User: The target is cytochrome b-c1 complex subunit 7 from Aculeata, and the binder is an antibody Fv.

Target: MFTVRKLAFELSGYNKYGVYTHDMIDYTDPVVREALRRLPKDMLDARNFRIIRAMQLNFLKTYLPREKWVTFEQDLEYRYLGQYIKEIEAERAEIQKFGCLNYSDTDWPADKPI

Starting Fv: VH: EVKLVESGGGLVKPGGSLKLSCAASGFSFVLSILSWVRQTPEKRLEWVVSIDFFDVAFYLDSVKGRFTVSRDNARNILYLQMTSLRSEDTAMYFCARVKYIGENLYKVMDVWGAGTSVTVSS VL: DVLMTQTPLSLPVSLGDQASISCRSSQTLLEDDGINYLDWFLQKPGQSPKLLIYKASNRYSGVPDRFSGSGSGTDFTLKISRVEAEDLGVYYCFQSYDLQPTFGGGTKLEIK

Predicted starting complex, target first:
């Protein structure tokens, strides 16, 4: 049962600031940025609050009370961007398919290696 | 465009010290996991250290206590302070961004710099 | 520590041939979530490594479909259906299952 993944989560320490893994995703990624745009406003506001609080706690070098720490199990159950990412990736794959036939694919570097 | 540029490599004697830098652009540096990976002259790749955006770091056992990773979020620079250098630390040092990918949020080292060379020799 | 063993160490090919590279881990890389924590990188001459495959079988963005990964648990394979000149270089497998991630020793793909 996820022994190594759970240990890694607990050793990372960000759970003590009350954030979930999905709070930590790089929002400059186009897929993630679109996922956040689709996210219900209340969930987005709650996410922004958790991030701001975490940044303040990190600056002050302190943690939340232990009862407010995110557990591995809670994090595993609250992967709230997953459905949006899945949908967006499917949509982009469809656009790529038809764009290769007749459409312009602006701002998307489809052929550049990283 | 996501970009990483290492610098600070050079020739140093055993027991010496060296500080590597990795300048980053094109992504949210403050919210990123970053790694140092080295390549020995024999072309073997070794992960050295990873640091999360809260400055929690995990080190390769052989460098623990001698190497310190840190980050300057204001300048978007990742550092590797190396001390008590040994001949086996001779390598090309790359920095890499760790990105979450897909609905599973699997972590990958998707962008690497070009590397900076460190030679530890008498 | 997780030992990653690649075979062959060197793989000479002619352009257009199929190539097959093996990676074996000293312990399972398959987690309870059904994910194999195994990636493949290509390092072309004079370049840094580039991600090709993640989760054993998923091609990273921009990677041609002639590359395919397979395997599970301890045994993994990277296949290139028709080798092109741009595919030459050293291929590394990489495990991130353990807290100390490790690379395989590399397989050099080169022209006969």
């Amino acid at each position: 049962m996820f022994t190594v993944r759970k240990l890694a989560f607990e050793l990372s320490g960000y759970n003590k600031y009350g954030v979930y893994t999905h709070d930590m995703i790089d929002y400059t990624d186009p897929v993630v940025r679109e996922a956040l745009r689709r996210l219900p406003k209340d969930m987005l506001d709650a996410r922004n609050f958790r991030i701001i609080r975490a940044m303040q706690l990190n600056f002050l070098k302190t943690y939340l009370p232990r009862e407010k720490w995110v557990t591995f199990e809670q994090d595993l159950e609250y992967r709230y961007l997953g459905q949006y990412i899945k949908e967006i990736e499917a949509e982009r794959a469809e656009i790529q398919k038809f764009g290769c036939l007749n459409y312009s694919d602006t701002d998307w570097p489809a052929d550049k290696p990283i | 465009e996501v970009k990483l540029v290492e610098s600070g490599g050079g020739l140093v004697k055993p027991g010496g010290s060296l500080k590597l830098s990795c300048a980053a652009s094109g992504f949210s540096f403050v919210l990123s996991i970053l790694s140092w990976v080295r390549q020995t002259p024999e072309k073997r790749l070794e992960w050295v250290v990873s640091i999360d955006f809260f400055d929690v770091a995990f080190y390769l056992d052989s460098v623990k206590g001698r190497f310190t990773v840190s980050r300057d979020n204001a300048r978007n620079i990742l550092y590797l302070q190396m001390t008590s250098l040994r001949s086996e630390d001779t390598a090309m040092y790359f920095c890499a961004r760790v990105k979450y990918i897909g609905e599973n949020l699997y972590k990958v080292m998707d962008v690497w710099g070009a590397g900076t060379s460190v030679t530890v020799s008498s | 520590d997780v030992l990653m063993t690649q075979t062959p160490l060197s793989l000479p090919v002619s352009l257009g041939d199929q190539a097959s590279i093996s990676c074996r881990s000293s312990q399972t890389l398959l987690e309870d979530d059904g994910i194999n924590y195994l990636d493949w990188f290509l390092q072309k001459p004079g370049q840094s490594p580039k991600l090709l495959i993640y989760k054993a079988s998923n091609r990273y963005s921009g990677v041609p479909d002639r590359f395919s990964g397979s395997g599970s648990g301890t045994d993994f394979t990277l296949k290139i259906s028709r080798v092109e000149a741009e595919d030459l270089g050293v291929y590394y497998c990489f495990q991130s299952y353990d807290l100390q991630p490790t690379f395989g020793g590399g397989t050099k793909l080169e022209i006969k």

What is the site like?

Advisor: It is mostly helical, with loops at the N-terminus and around target Ile25 to Asp29, and it mixes hydrophobic and charged side chains. Numbering runs sequentially along each chain. All structures and binding outcomes here are computed predictions, not measurements.

User: Heavy Phe54 packs against target Tyr14, Tyr17, Met24, Ala54 and Asn58, heavy Gly102 grazes target Ile85 and Glu89, and light Tyr97 contacts target Val4 and Arg5. How does heavy Phe54Tyr/Gly102Ser with light Tyr97Leu compare with the starting baseline?

Advisor: Far behind in predicted binding, with no reliable pose. A hydroxyl may fit poorly in the largely hydrophobic surroundings of Phe54, but any of the substitutions could be responsible.

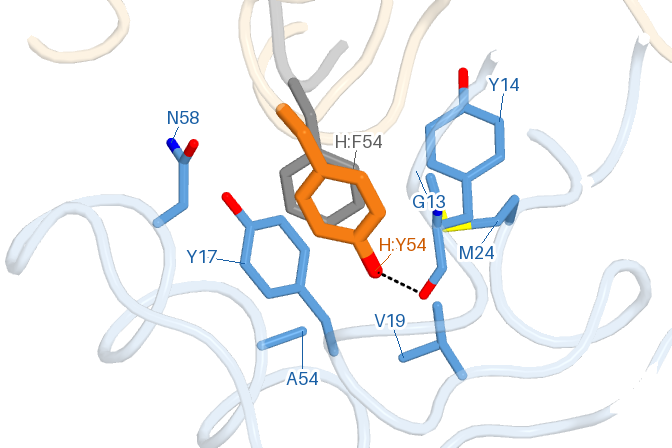
Heavy Phe54Tyr near target Tyr14, Tyr17 and Met24, with the old side chain gray, the new one orange and target residues blue. Only one of the repeated predictions is pictured each time, with dashes for its possible hydrogen bonds; the text follows the consensus of the predictions, so the two can differ.

User: Light Ser96 hydrogen-bonds through its backbone to target Arg5. Would light Ser96Lys, together with heavy Phe54Tyr, destabilise the complex?

Advisor: Yes, severely, according to the prediction, which settles on no pose. Lysine might be repelled by Arg5, although the recurring Phe54Tyr is also suspect.

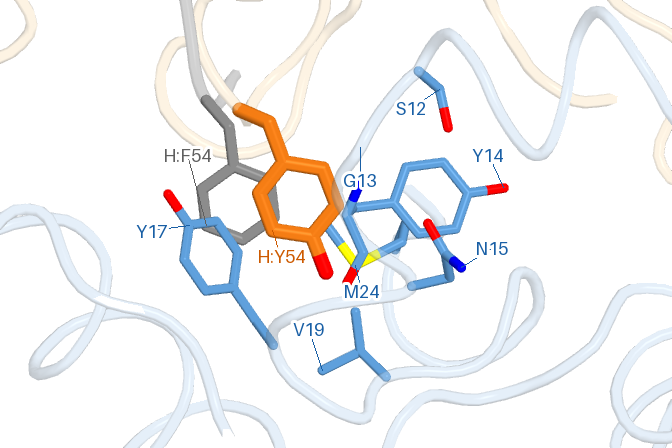
Heavy Phe54Tyr, overlaid on the earlier design's pose, near target Tyr14, Tyr17 and Met24.

User: Light Glu31 forms a salt bridge with target Arg5 and, like light Asp33, touches target Phe2. Tell me if heavy Phe54Val with light Glu31Phe/Asp33Met compromises binding.

Advisor: Yes, predicted binding suffers badly, and the placement is uncertain. Losing both an aromatic ring and a salt bridge probably weakens separate parts of the interface.

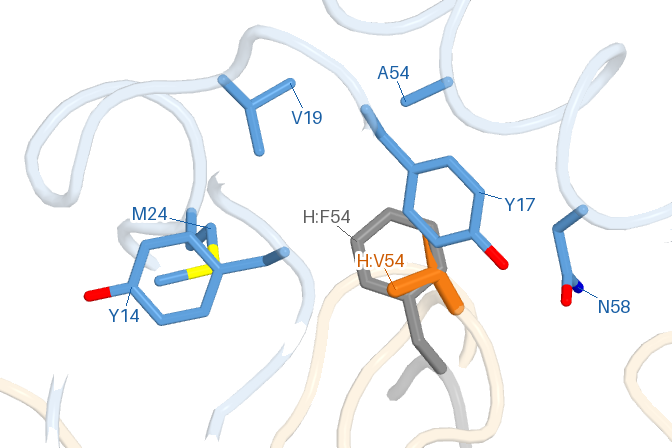
Heavy Phe54Val near target Tyr14, Tyr17, Met24 and Ala54.

User: Heavy Val30 has no steady target contact, and light Ser96 has its backbone bond to target Arg5. Does heavy Val30Ile with light Ser96Gly improve or spoil binding?

Advisor: Neither, in the prediction, so the baseline stays. Ile30 also lacks steady contact, and Gly96 only brushes Arg5, suggesting that this hydrogen bond is dispensable.

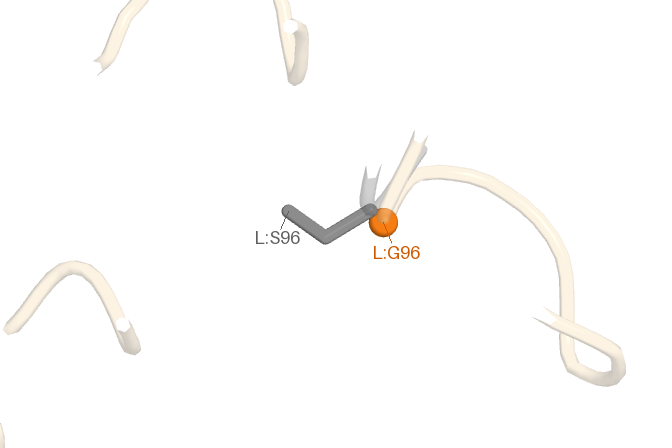
Light Ser96Gly, with no target residue close enough to be drawn.

User: Heavy Phe27 skims target Asp26 and Thr28, light Asp33 meets target Phe2, and light Tyr97 rests on target Val4 while its backbone bonds to Arg5. How does heavy Phe27Tyr with light Asp33Tyr/Tyr97Asp stack up?

Advisor: Far behind the baseline in modelled binding, without a dependable pose. Aspartate seems a poor partner for nonpolar Val4, but its effect is not isolated.

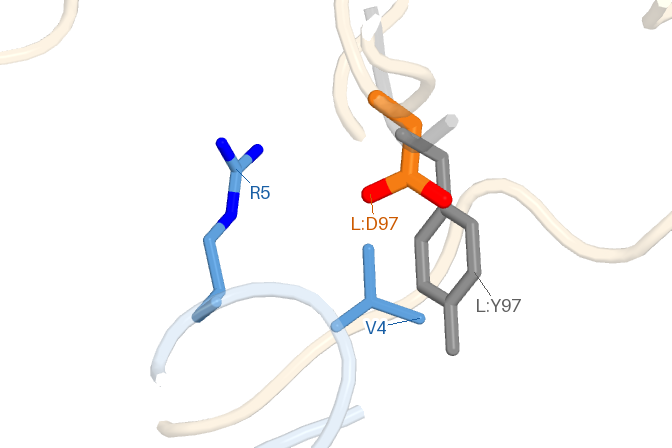
Light Tyr97Asp near target Val4 and Arg5.

User: Heavy Phe53 lies against target Met24, and heavy Val56 against target Ser12. Would you expect heavy Phe53Trp/Val56Thr to destabilise the complex?

Advisor: No, the complex is predicted to be more stable, and this candidate becomes the baseline. Trp53 still meets Met24, while Thr56 keeps its packing and adds a hydrogen bond to the Ser12 backbone. Threonine offers valine's shape plus a hydroxyl, which plausibly helps, though the larger ring may contribute too.

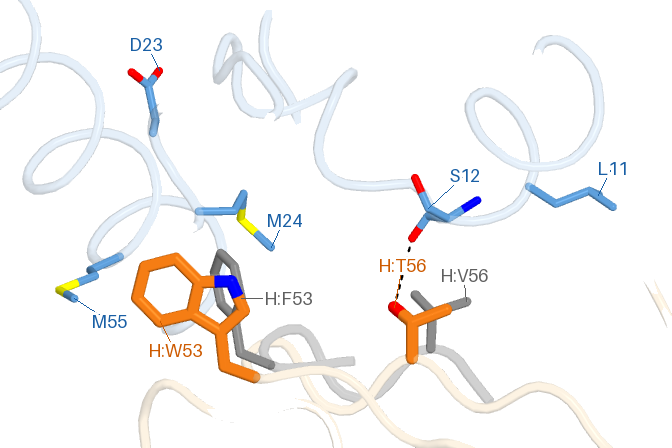
Heavy Phe53Trp/Val56Thr near target Leu11, Ser12 and Met24.

User: Heavy Ser28 only grazes target Asp26 and Thr28. Does heavy Ser28Gly compromise binding?

Advisor: No, predicted binding is intact, and the baseline is unchanged. Glycine grazes the same residues, so the serine side chain probably adds little.

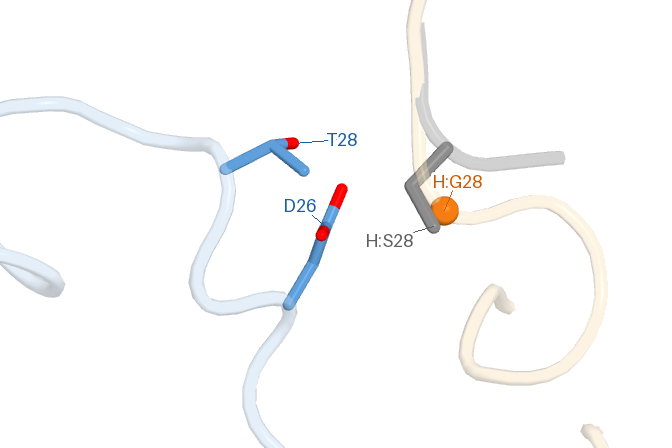
Heavy Ser28Gly near target Asp26 and Thr28.

User: Heavy Thr56 bonds to the target Ser12 backbone, and light Glu31 pairs with target Arg5. Does heavy Thr56Val with light Glu31Asp tend to improve or spoil binding?

Advisor: It greatly spoils predicted binding, leaving no trustworthy pose. Valine cannot make the hydroxyl's bond, but the starting design docks with it. Suspicion therefore leans toward Asp31, which may be too short to reach Arg5.

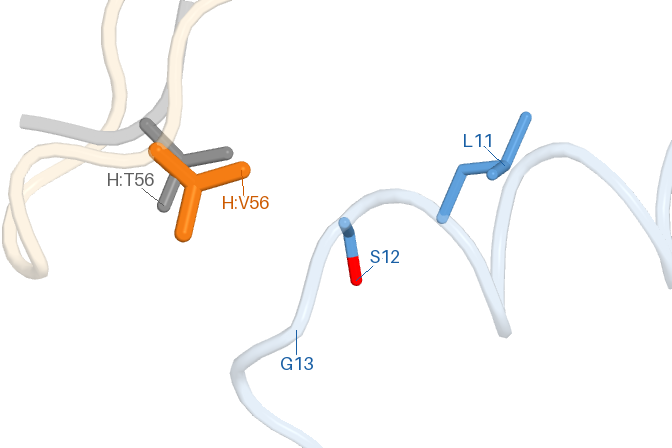
Heavy Thr56Val near target Leu11, Ser12 and Gly13.

User: On the heavy chain, Trp53 touches target Met24, Lys99 forms a salt bridge with target Asp29, and Leu105 contacts target His22 and Ile25. Where does heavy Trp53Val/Lys99Trp/Leu105Tyr stand against the baseline?

Advisor: Far behind, as computed, and its docking is unresolved. Lost packing, a lost charge pair or crowding by the new rings could each explain that.

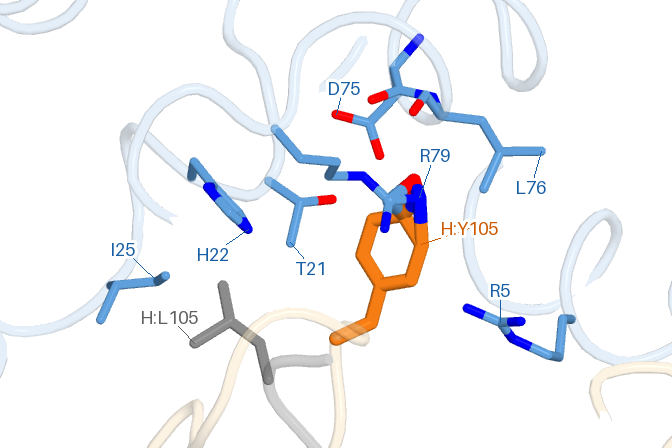
Heavy Leu105Tyr near target Thr21, His22, Ile25 and Arg79.

User: Light Tyr37 packs against target Arg5. Would light Tyr37His destabilise the complex?

Advisor: Yes, the prediction is much worse and yields no convincing pose. This substitution is alone, so it accounts for the drop. Histidine's smaller ring probably supports the arginine less well than tyrosine's electron-rich face.

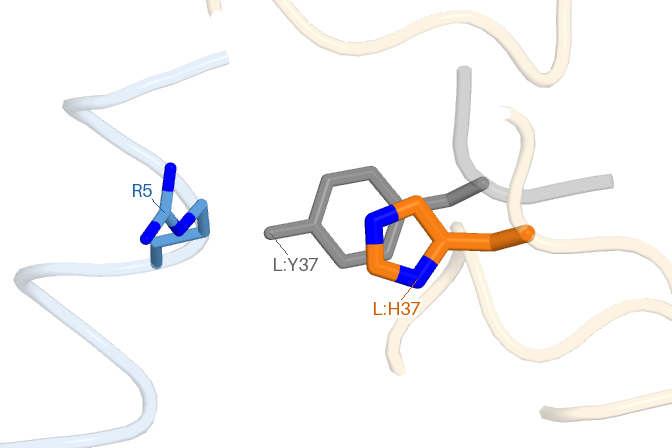
Light Tyr37His beside target Arg5.

User: Heavy Asp52 makes only glancing contact with target Ser12 and Tyr14. Tell me whether heavy Asp52Glu compromises binding.

Advisor: It doesn't; it greatly strengthens predicted binding and becomes the baseline. Glu52 has no steady target contact, though neighbouring heavy Trp53 now reaches target Thr21. The contacts hardly explain so large a gain, which may reflect a subtle repositioning of the loop.

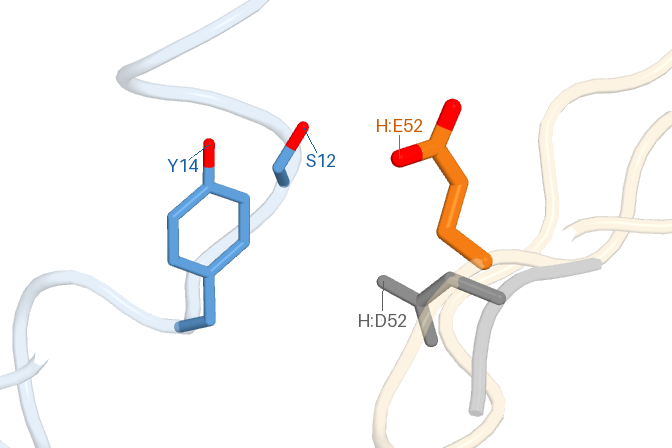
Heavy Asp52Glu near target Ser12 and Tyr14.

User: Heavy Trp53 now touches target Tyr14, Thr21, Met24 and Ile25, heavy Phe54 sits among target Tyr14, Tyr17 and Met24, and heavy Thr56 bonds to target Ser12. Does heavy Trp53Asn/Phe54His/Thr56Pro improve or spoil binding?

Advisor: It sharply spoils modelled binding, and no clear pose emerges. Smaller, polar side chains likely cover this hydrophobic patch poorly, while proline lacks the hydroxyl and may distort the loop.

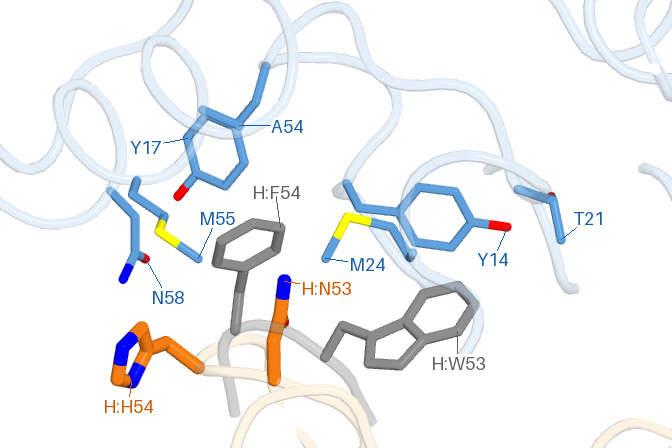
Heavy Phe54His/Trp53Asn, overlaid on the earlier design's pose, near target Tyr14, Tyr17, Thr21 and Met24.

User: Heavy Leu31 contacts target Asp26 and Tyr27, heavy Asp55 has no steady partner, and heavy Glu103 lies on target Gly82 and Lys86. How does heavy Leu31Phe/Asp55Gly/Glu103Tyr compare?

Advisor: Ahead in predicted binding, so it is the new baseline. Phe31 additionally reaches target Met24, Ile51 and Met55, Tyr103 adds target Ile85, and Gly55 has no steady contact. Heavy Trp53 loses target Thr21 but gains a hydrogen bond to the Met24 backbone. Broader hydrophobic packing is a plausible reason, though no substitution can be credited alone.

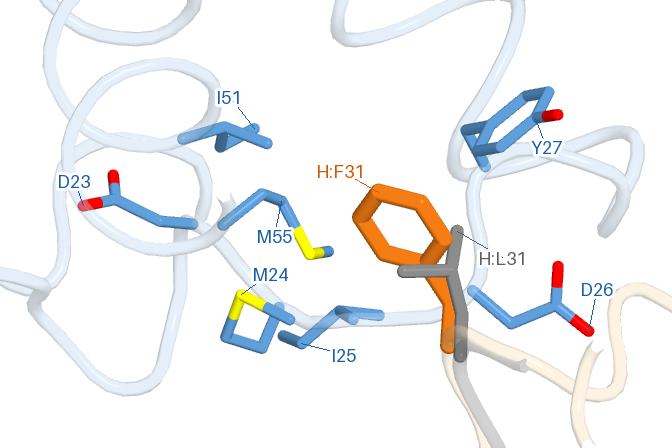
Heavy Leu31Phe near target Met24, Asp26, Tyr27, Ile51 and Met55.

User: Heavy Tyr103 covers target Gly82, Ile85 and Lys86, and heavy Leu105 touches target Thr21, His22 and Arg79. Would heavy Tyr103Lys/Leu105Ser destabilise the complex?

Advisor: No, predicted stability is about the same, and the baseline holds. Lys103 keeps Gly82 and Lys86 but loses Ile85, while Ser105 trades packing for a hydrogen bond to Arg79. That bond may offset the losses, or these positions may simply be tolerant.

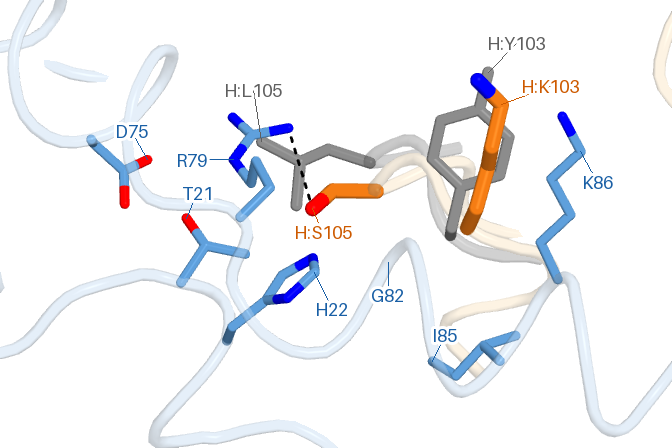
Heavy Tyr103Lys/Leu105Ser near target His22, Arg79, Gly82 and Lys86.

User: Which design is best overall?

Advisor: The one carrying heavy Leu31Phe/Asp52Glu/Phe53Trp/Asp55Gly/Val56Thr/Glu103Tyr, with the light chain unchanged. Its predicted binding is far better than the start's, and its interface is modelled with confidence.

Final Fv: VH: EVKLVESGGGLVKPGGSLKLSCAASGFSFVFSILSWVRQTPEKRLEWVVSIEWFGTAFYLDSVKGRFTVSRDNARNILYLQMTSLRSEDTAMYFCARVKYIGYNLYKVMDVWGAGTSVTVSS VL: DVLMTQTPLSLPVSLGDQASISCRSSQTLLEDDGINYLDWFLQKPGQSPKLLIYKASNRYSGVPDRFSGSGSGTDFTLKISRVEAEDLGVYYCFQSYDLQPTFGGGTKLEIK

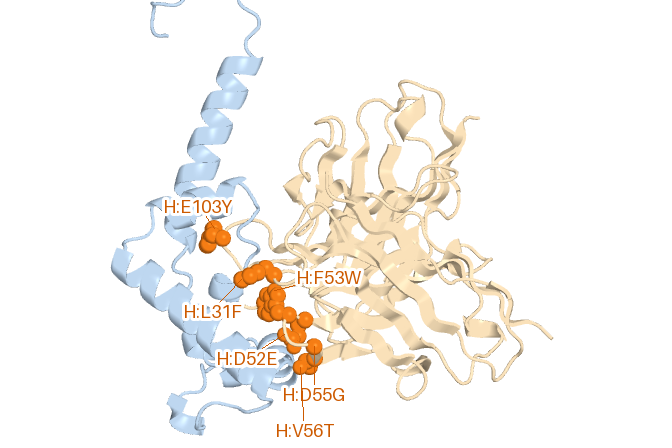
The final complex, with the target pale blue, the binder pale orange and side chains that differ from the start as orange spheres.

User: What does this target want from a binder?

Advisor: The predictions favor aromatic side chains at heavy 31, 53 and 54, around target Met24 and its hydrophobic neighbours. They also favor a small hydroxyl-bearing residue at heavy 56 for the target Ser12 backbone, and glutamate at heavy 52, apparently acting indirectly. The best design keeps heavy Lys99 paired with target Asp29, and light Glu31, Tyr37 and Tyr97 around target Arg5. Heavy 28, 30, 103 and 105 tolerate some change, and light 96 accepts glycine.

The clearest thing to avoid is histidine at light 37. Every candidate replacing heavy Phe54, light Glu31 or light Tyr97, or shrinking heavy Trp53, also has much poorer predicted binding, although always alongside other substitutions.